# Binding a GIY-YIG domain protein, variant by variant

A tyrosine projects from a helix of the target, a GIY-YIG domain-containing protein from Bacillota. Around its ring lie a methionine and several charged side chains, with a tryptophan-bearing strand nearby. The binder facing this site is a helical minibinder of 88 residues. All structures and binding effects here are computed, not measured.

Target sequence: MPELLRNPSAEIPYTKGFYVYILRCQDDSLYTGWTTNLRHRFHQHAIGKGARYTRARRPLELYYFESHADKQAAMRREYQIKQLSRSEKLKLKYRSEDV

Starting binder: PSLEELDREINALLKYIPSRQNELKERMRAQGYSEEEVEDIIDRGIASESFEELFEKGVISREEHEELMGVAARLARVVAAFQRKAAQ

The predicted pose of the binder on its target:
């Protein structure tokens, strides 16, 4: 199994905020969302209480996340990320943030 | 269209959507959904998946579903256009 730790030096924030995130699912698909409470939202996905997409595809890991100053910034960024191809989404963790 | 025009359209769409979300939250509460369920569907973004789930649950009508899908499609197009122009 690959020993790649997604953001191995990064800790998932405990504080409420405005987060955009990507989950890697059991079928290797990627799900993009936003939330104010990242740990809670990831937990909901992991126990089968998340989005319909992730309930059918059981998430395996939190692949990527980023924080934003407000809800509109997070929503705008979610839409930006959703326009990306799979390979572009995978590259996000190796890029500088544009904002 | 200029980057400024695209930005204004994006922001207008992003102001409209929270107003609709507040209406939908109250509707879900009236239908007996828990606060966790409301948050998990409404406040998780404007993804077309979210609108599909609301329609399948009977929270929104066919007409509302078409409207919201149209807003999501327009926002996606304007965001994509902004990204292309900003990259030039």
């Amino acid at each position: 199994m690959p020993e790649l730790l997604r953001n191995p030096s990064a800790e998932i924030p405990y504080t409420k905020g405005f987060y955009v995130y990507i989950l890697r699912c059991q079928d290797d698909s990627l799900y993009t969302g936003w939330t104010t409470n990242l740990r809670h939202r990831f937990h909901q996905h992991a126990i089968g209480k998340g989005a319909r997409y992730t309930r059918a595809r059981r998430p395996l890991e939190l692949y990527y996340f980023e924080s934003h100053a407000d809800k509109q910034a997070a929503m705008r960024r979610e839409y930006q990320i959703k326009q990306l191809s799979r390979s572009e989404k995978l590259k996000l963790k190796y890029r500088s943030e544009d904002v | 269209p200029s980057l400024e025009e695209l930005d204004r359209e994006i922001n207008a769409l992003l102001k409209y959507i929270p107003s609709r979300q507040n209406e939908l939250k109250e509707r879900m509460r009236a239908q007996g959904y828990s606060e966790e369920e409301v948050e998990d569907i409404i406040d998780r973004g404007i993804a077309s998946e979210s609108f599909e789930e609301l329609f399948e649950k009977g929270v929104i009508s066919r007409e509302e579903h078409e409207e919201l899908m149209g807003v999501a499609a327009r926002l996606a197009r304007v965001v994509a256009a902004f990204q292309r122009k900003a990259a030039q």

Every edit is to the binder. Each variant is made from the running best, initially the starting binder, and compared with it.

## The central loop and nearby helices

Q: Gly45, in the binder's loop between helices 2 and 3, only grazes target Trp34 and Glu78. Up, down, or flat: how does Gly45Gln affect predicted binding?

A: Down. The variant cannot be placed reliably on the target, so its contacts are unknown. The loop may need glycine's small size or its unusual backbone freedom, and Gly45 stays.

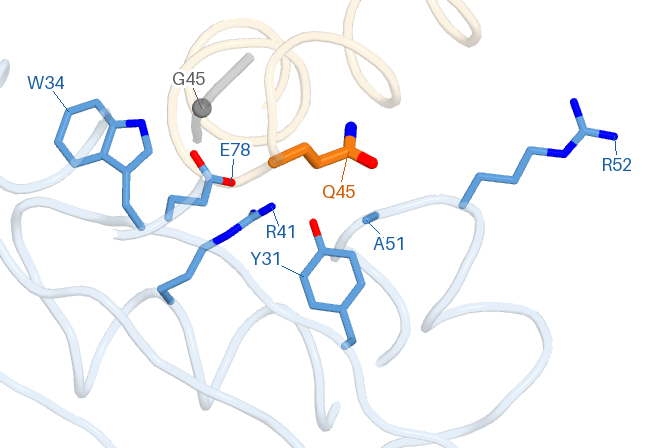
Gly45Gln is laid onto the earlier pose, with the old residue gray, the new one orange and target residues, including Trp34 and Glu78, blue. These views use one predicted model apiece and draw its polar contacts as dashes; the description keeps to bonds found in a majority of the models.

Q: Asp40, on binder helix 2, forms a salt bridge with target Arg41. True or false: the Asp40Leu variant is predicted to bind less tightly than the running best.

A: False; predicted binding is roughly equal. Leucine rests against target Gln44 and Lys49. Binder Ile46 shifts toward target Glu78 and Lys82, and binder Glu49 gains a hydrogen bond to target Tyr31. These contacts may offset the lost salt bridge, but the edit is not kept.

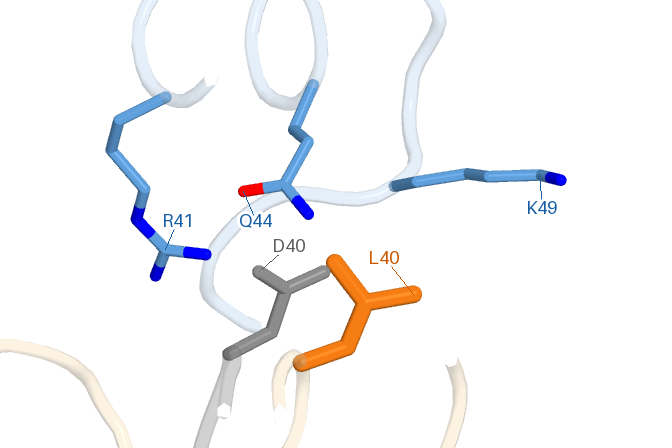
Asp40Leu is shown with target Arg41, Gln44 and Lys49.

Q: On binder helix 3, Ala47 brushes target Lys82, and Glu56 forms a salt bridge with target Arg52. What is the expected affinity change for Ala47Tyr with Glu56Asp?

A: A large decrease. No dependable binding arrangement emerges, and both edits are dropped. Tyrosine may be too bulky for alanine's place, though this variant alone cannot separate the edits.

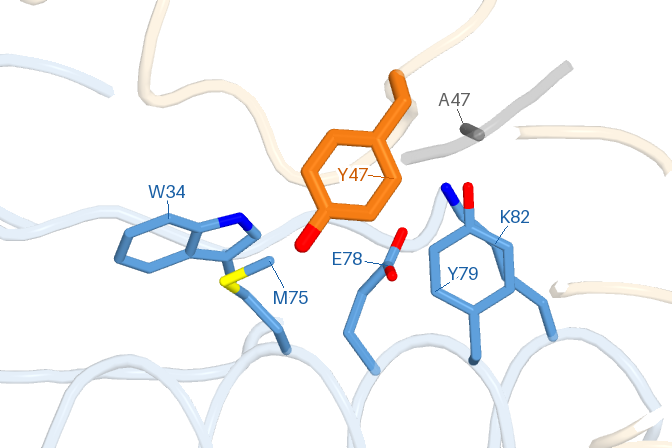
Ala47Tyr is shown with target Glu78, Tyr79 and Lys82.

Q: Leu75, on binder helix 4, lies against target Tyr79. Is Leu75Gln expected to be affinity-enhancing or affinity-reducing?

A: Expected to be strongly reducing. The binder's placement becomes uncertain. A polar amide is probably a poor substitute for leucine's hydrocarbon surface against an aromatic ring, and leucine stays.

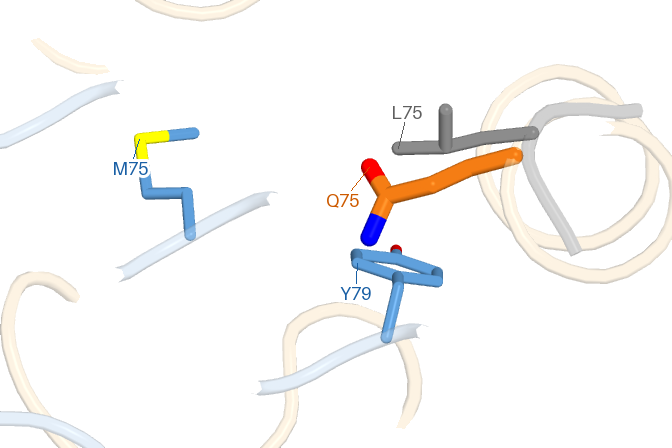
Leu75Gln is laid onto the earlier pose beside target Met75 and Tyr79.

Q: Glu36, on binder helix 2, makes only glancing contact with target His40. Up, down, or flat: where does Glu36Gly take predicted binding?

A: Flat. Glycine makes no lasting target contact. In the binder's loop, the Gly45 backbone gains hydrogen bonding to target Trp34, while Ile46 leaves target Met75 and moves its backbone hydrogen bond from target Tyr79 to Glu78. The glutamate seems to contribute little, and the running best is unchanged.

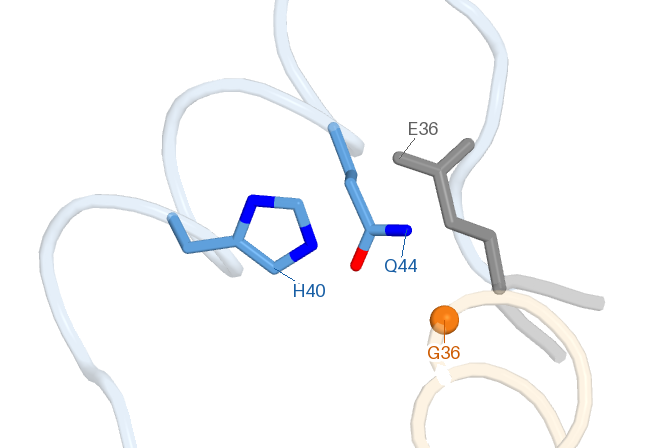
Glu36Gly is shown with target His40 and Gln44.

Q: Binder Leu75 still leans on target Tyr79. True or false: the Leu75Val variant is predicted to bind less tightly than the running best.

A: True, it is predicted to bind far less tightly. No trustworthy pose results, and the edit is dropped. Valine is nonpolar but shorter than leucine and less suited to a helix. Taken with the glutamine result, this suggests that the position needs reach and shape as well as hydrophobicity.

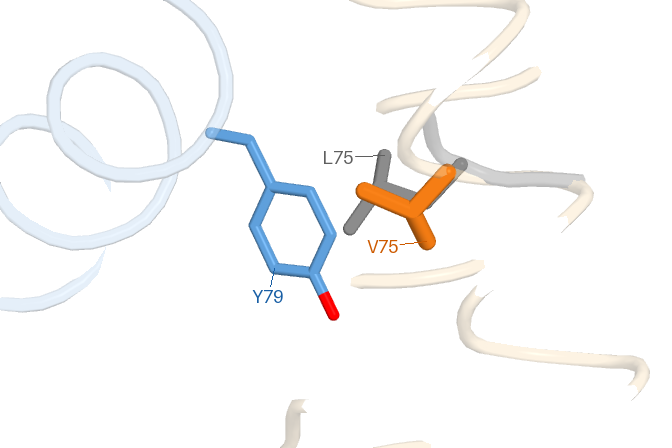
Leu75Val is laid onto the earlier pose beside target Tyr79.

Q: Binder Ile46 touches target Met75 and Tyr79, with a backbone hydrogen bond to the latter, and binder Glu49 on helix 3 rests against target Tyr53. What is the expected affinity change for Ile46Tyr with Glu49Phe?

A: A large decrease. The modelled complex is too uncertain to supply contacts. The new aromatic rings may crowd the interface, but neither edit can be blamed alone, and neither is kept.

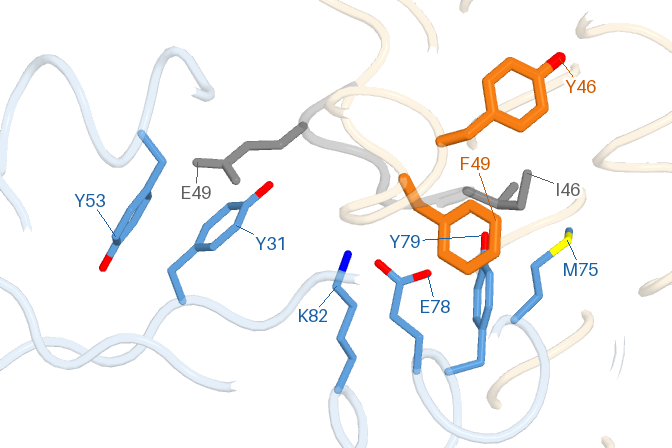
Ile46Tyr and Glu49Phe are laid onto the earlier pose near target Tyr31, Tyr53, Met75 and Tyr79.

## The helices facing target Arg76

Q: Phe82, on binder helix 4, only just reaches target Arg76. Is Phe82Ile expected to enhance or reduce affinity?

A: Expected to reduce it greatly. The variant has no reliable docked position, and so faint an original contact does not explain the loss. The ring may instead support the binder's own fold. Phenylalanine stays.

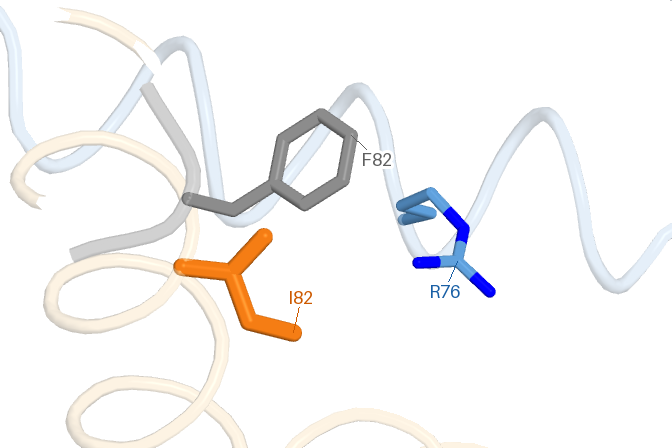
Phe82Ile is shown with target Arg76.

Q: Ile10, on binder helix 1, sits against target Arg76. Up, down, or flat: how does Ile10Tyr affect predicted binding?

A: Down, by a wide margin. No convincing complex emerges, and the edit is dropped. Isoleucine plausibly fits along the arginine's hydrocarbon stem, where a larger ring could disturb both that fit and the arginine's salt bridge with binder Asp7.

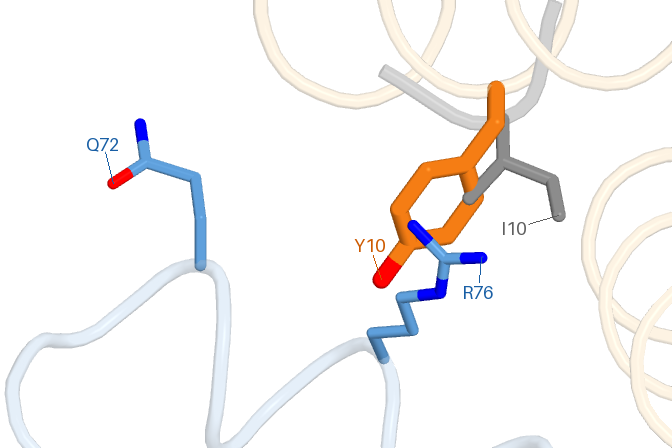
Ile10Tyr is laid onto the earlier pose beside target Gln72 and Arg76.

## The loop and the polar contacts around it

Q: Arg44, in the binder's loop, lies against target Arg41, bringing positive charges close together. True or false: the Arg44Ser variant is predicted to bind less tightly than the running best.

A: False; it is predicted to bind more tightly and becomes the running best. Serine still touches target Arg41 and adds a hydrogen bond to target Thr35. Binder Glu36 gains a hydrogen bond to target His40, binder Glu39 a salt bridge with target Lys16, and binder Asp43 contact with target Trp34. Binder Ile17 and Ile46 draw away from target Met75, and Ile46 loses its backbone bond to target Tyr79. Relief of charge repulsion probably lets the loop settle against the target's strand.

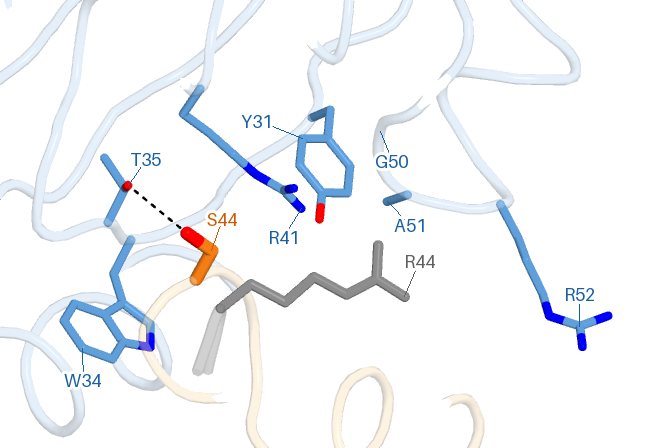
Arg44Ser is shown with target Trp34, Thr35 and Arg41.

Q: Gln21, on binder helix 1, hydrogen-bonds to target Lys71, while Gln83 on helix 4 rests against target Gln80. What is the expected affinity change for Gln21Leu with Gln83Asn?

A: A decrease. Leucine finds no stable partner, asparagine only skims target Gln80 and Gln83, and binder Glu36 loses its bond to target His40. Losing a hydrogen-bonding group at one position or reach at the other could be responsible. Both edits are dropped.

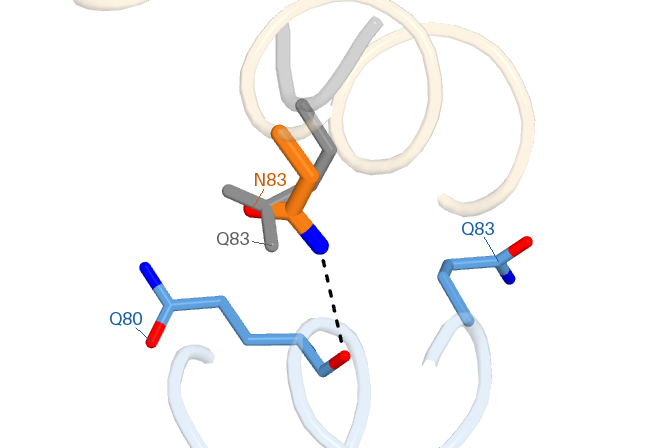
Gln83Asn is shown with target Gln80 and Gln83.

Q: Binder Ile46 now lies against target Glu78, Tyr79 and Lys82, with a backbone hydrogen bond to that glutamate. Is Ile46Ser expected to be affinity-enhancing or affinity-reducing?

A: Expected to be enhancing, and this variant becomes the running best. Serine merely brushes target Glu78 and Lys82, so the contacts do not explain the gain. A small polar residue may suit these charged neighbours better than a bulky nonpolar one.

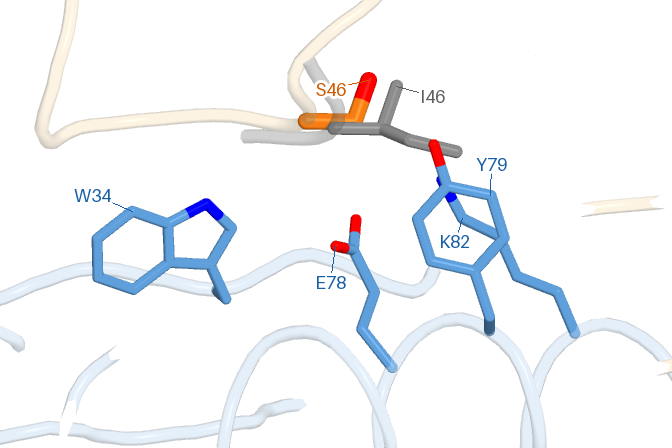
Ile46Ser is shown with target Trp34, Glu78, Tyr79 and Lys82.

Q: Binder Glu56 pairs with the opposite charge of target Arg52. Up, down, or flat: what does Glu56Asp alone do to predicted binding?

A: Flat. Aspartate preserves the salt bridge, binder Glu53 gains another with target Arg55, and binder Asp40 meets target Gln44. The edit is not kept. Since the shorter acid is tolerated, Ala47Tyr is the likelier cause of the earlier paired loss, although the loop has changed since then.

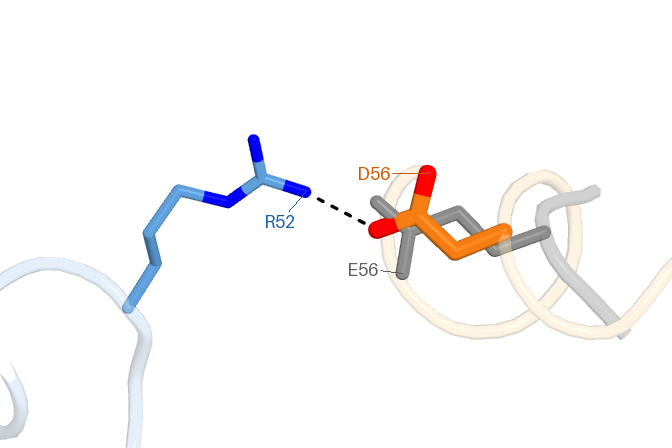
Glu56Asp is shown with target Arg52.

## The target's helical face and its surroundings

Q: Pro18, on binder helix 1, touches target Lys71, while loop residue Ser46 lightly contacts target Glu78 and Lys82. True or false: the variant with Pro18Ile and Ser46Thr is predicted to bind less tightly than the running best.

A: False; it is predicted to bind more tightly, and both edits carry forward. Isoleucine spans target Lys71, Gln72 and Met75, while binder Asn11 hydrogen-bonds to target Gln72 and binder Lys15 rests against it. Threonine hydrogen-bonds to target Glu78 and Lys82, lies along the lysine, and adds a backbone bond to the glutamate. Replacing proline may steady the helix, and threonine's branching may hold its hydroxyl in place, but their separate contributions are unknown.

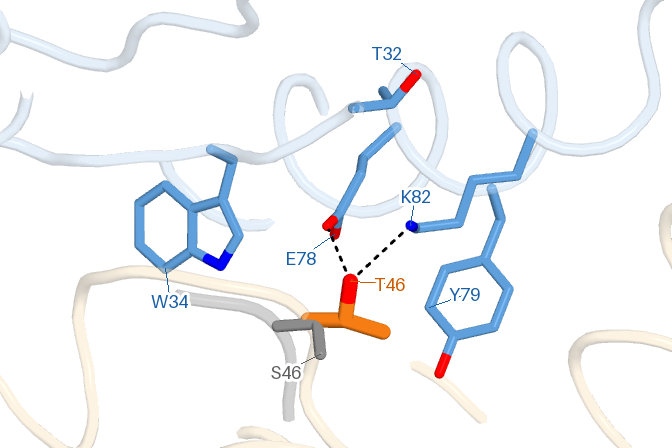
Ser46Thr is shown with target Trp34, Glu78 and Lys82.

Q: Ala80, on binder helix 4, touches target Gln83. What is the expected affinity change for Ala80Asn?

A: None to speak of. Asparagine keeps the contact and adds a hydrogen bond to the same glutamine. That bond may only replace ones that both amides would otherwise make with water. Alanine stays.

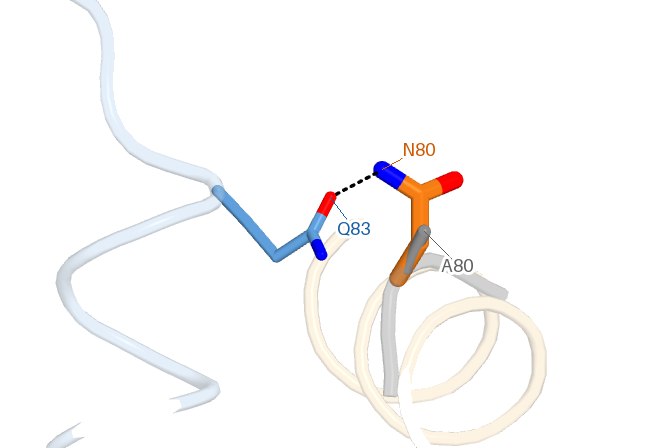
Ala80Asn is shown with target Gln83.

Q: Ile17, on binder helix 1, now just grazes target Met75, and binder Glu56 retains its salt bridge with target Arg52. Is Ile17Gly with Glu56Lys expected to enhance or reduce affinity?

A: Expected to reduce it. Neither new residue holds a target contact. Binder Thr46 loses its hydrogen bonding to target Glu78, and binder Lys15 leaves target Gln72. Glycine may loosen the helix, and lysine may be repelled by the arginine. Either could explain the loss, and neither is kept.

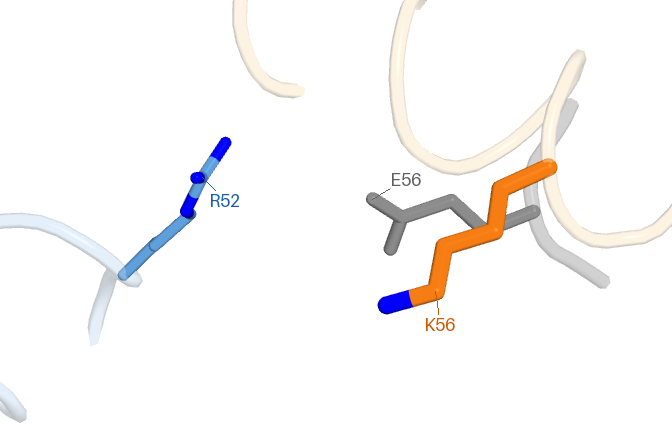
Glu56Lys is shown with target Arg52.

Q: Asp43, in the binder's loop, touches target Trp34 and Thr36, bonds backbone to backbone with that threonine, and forms a salt bridge with target Lys71. Binder Leu75 rests on target Tyr79. Up, down, or flat: how does Asp43Ala with Leu75Glu affect predicted binding?

A: Sharply down. Alanine retains only the contact with target Trp34, while glutamate still lies against target Tyr79. Binder Lys15, Glu39 and Asp40 lose their respective links to target Gln72, Lys16 and Gln44. A charge against the ring is probably costly, in line with the other Leu75 variants, but a loosened loop may share the blame. Both edits are dropped.

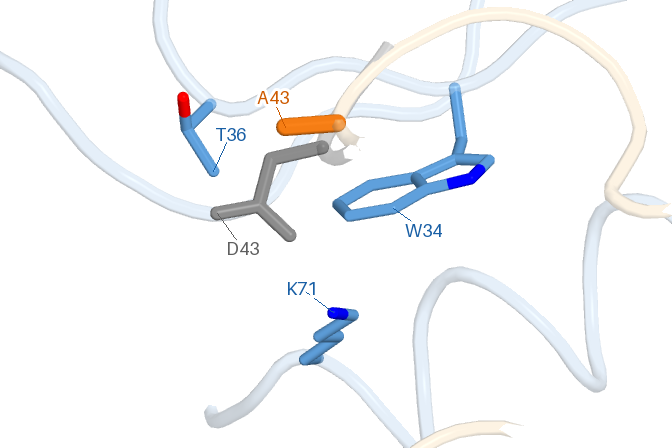
Asp43Ala is shown with target Trp34, Thr36 and Lys71.

## The interface as a whole

The best design overall carries Pro18Ile, Arg44Ser and Ile46Thr, the last by way of serine. It is predicted to bind far better than the starting binder, and its interface is modelled with confidence.

Final binder: PSLEELDREINALLKYIISRQNELKERMRAQGYSEEEVEDIIDSGTASESFEELFEKGVISREEHEELMGVAARLARVVAAFQRKAAQ

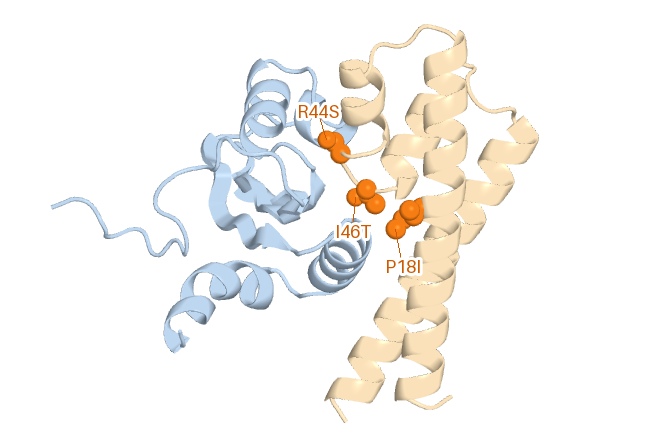
The final complex is shown with the target pale blue, the binder pale orange and the side chains that differ from the start as orange spheres.

Along the target's helical face, the predictions favor well-fitted aliphatic side chains. Binder Leu75, Ala76 and Val79 surround target Tyr79, while binder Ile10, Leu14 and Ile18 cover the target from Lys71 to Arg76. Polar partners border this patch, with binder Asp7 meeting target Arg76 and binder Gln21 meeting target Lys71.

In the binder's loop, they favor small or polar residues: Asp43 near target Lys71, Ser44 at target Thr35, Gly45 against target Trp34, and a small hydroxyl-bearing residue at position 46 beside target Glu78 and Lys82. Either acid serves at binder position 56, opposite target Arg52.

The predictions disfavor arginine beside target Arg41, a shorter or polar replacement for binder Leu75, tyrosine at binder position 10, and glutamine in place of binder Gly45. Paired edits also caution, less firmly, against aromatic bulk in and just after the loop. Binder Phe82 appears worth keeping despite its faint target contact, whereas an extra hydrogen bond at the edge need not improve predicted binding.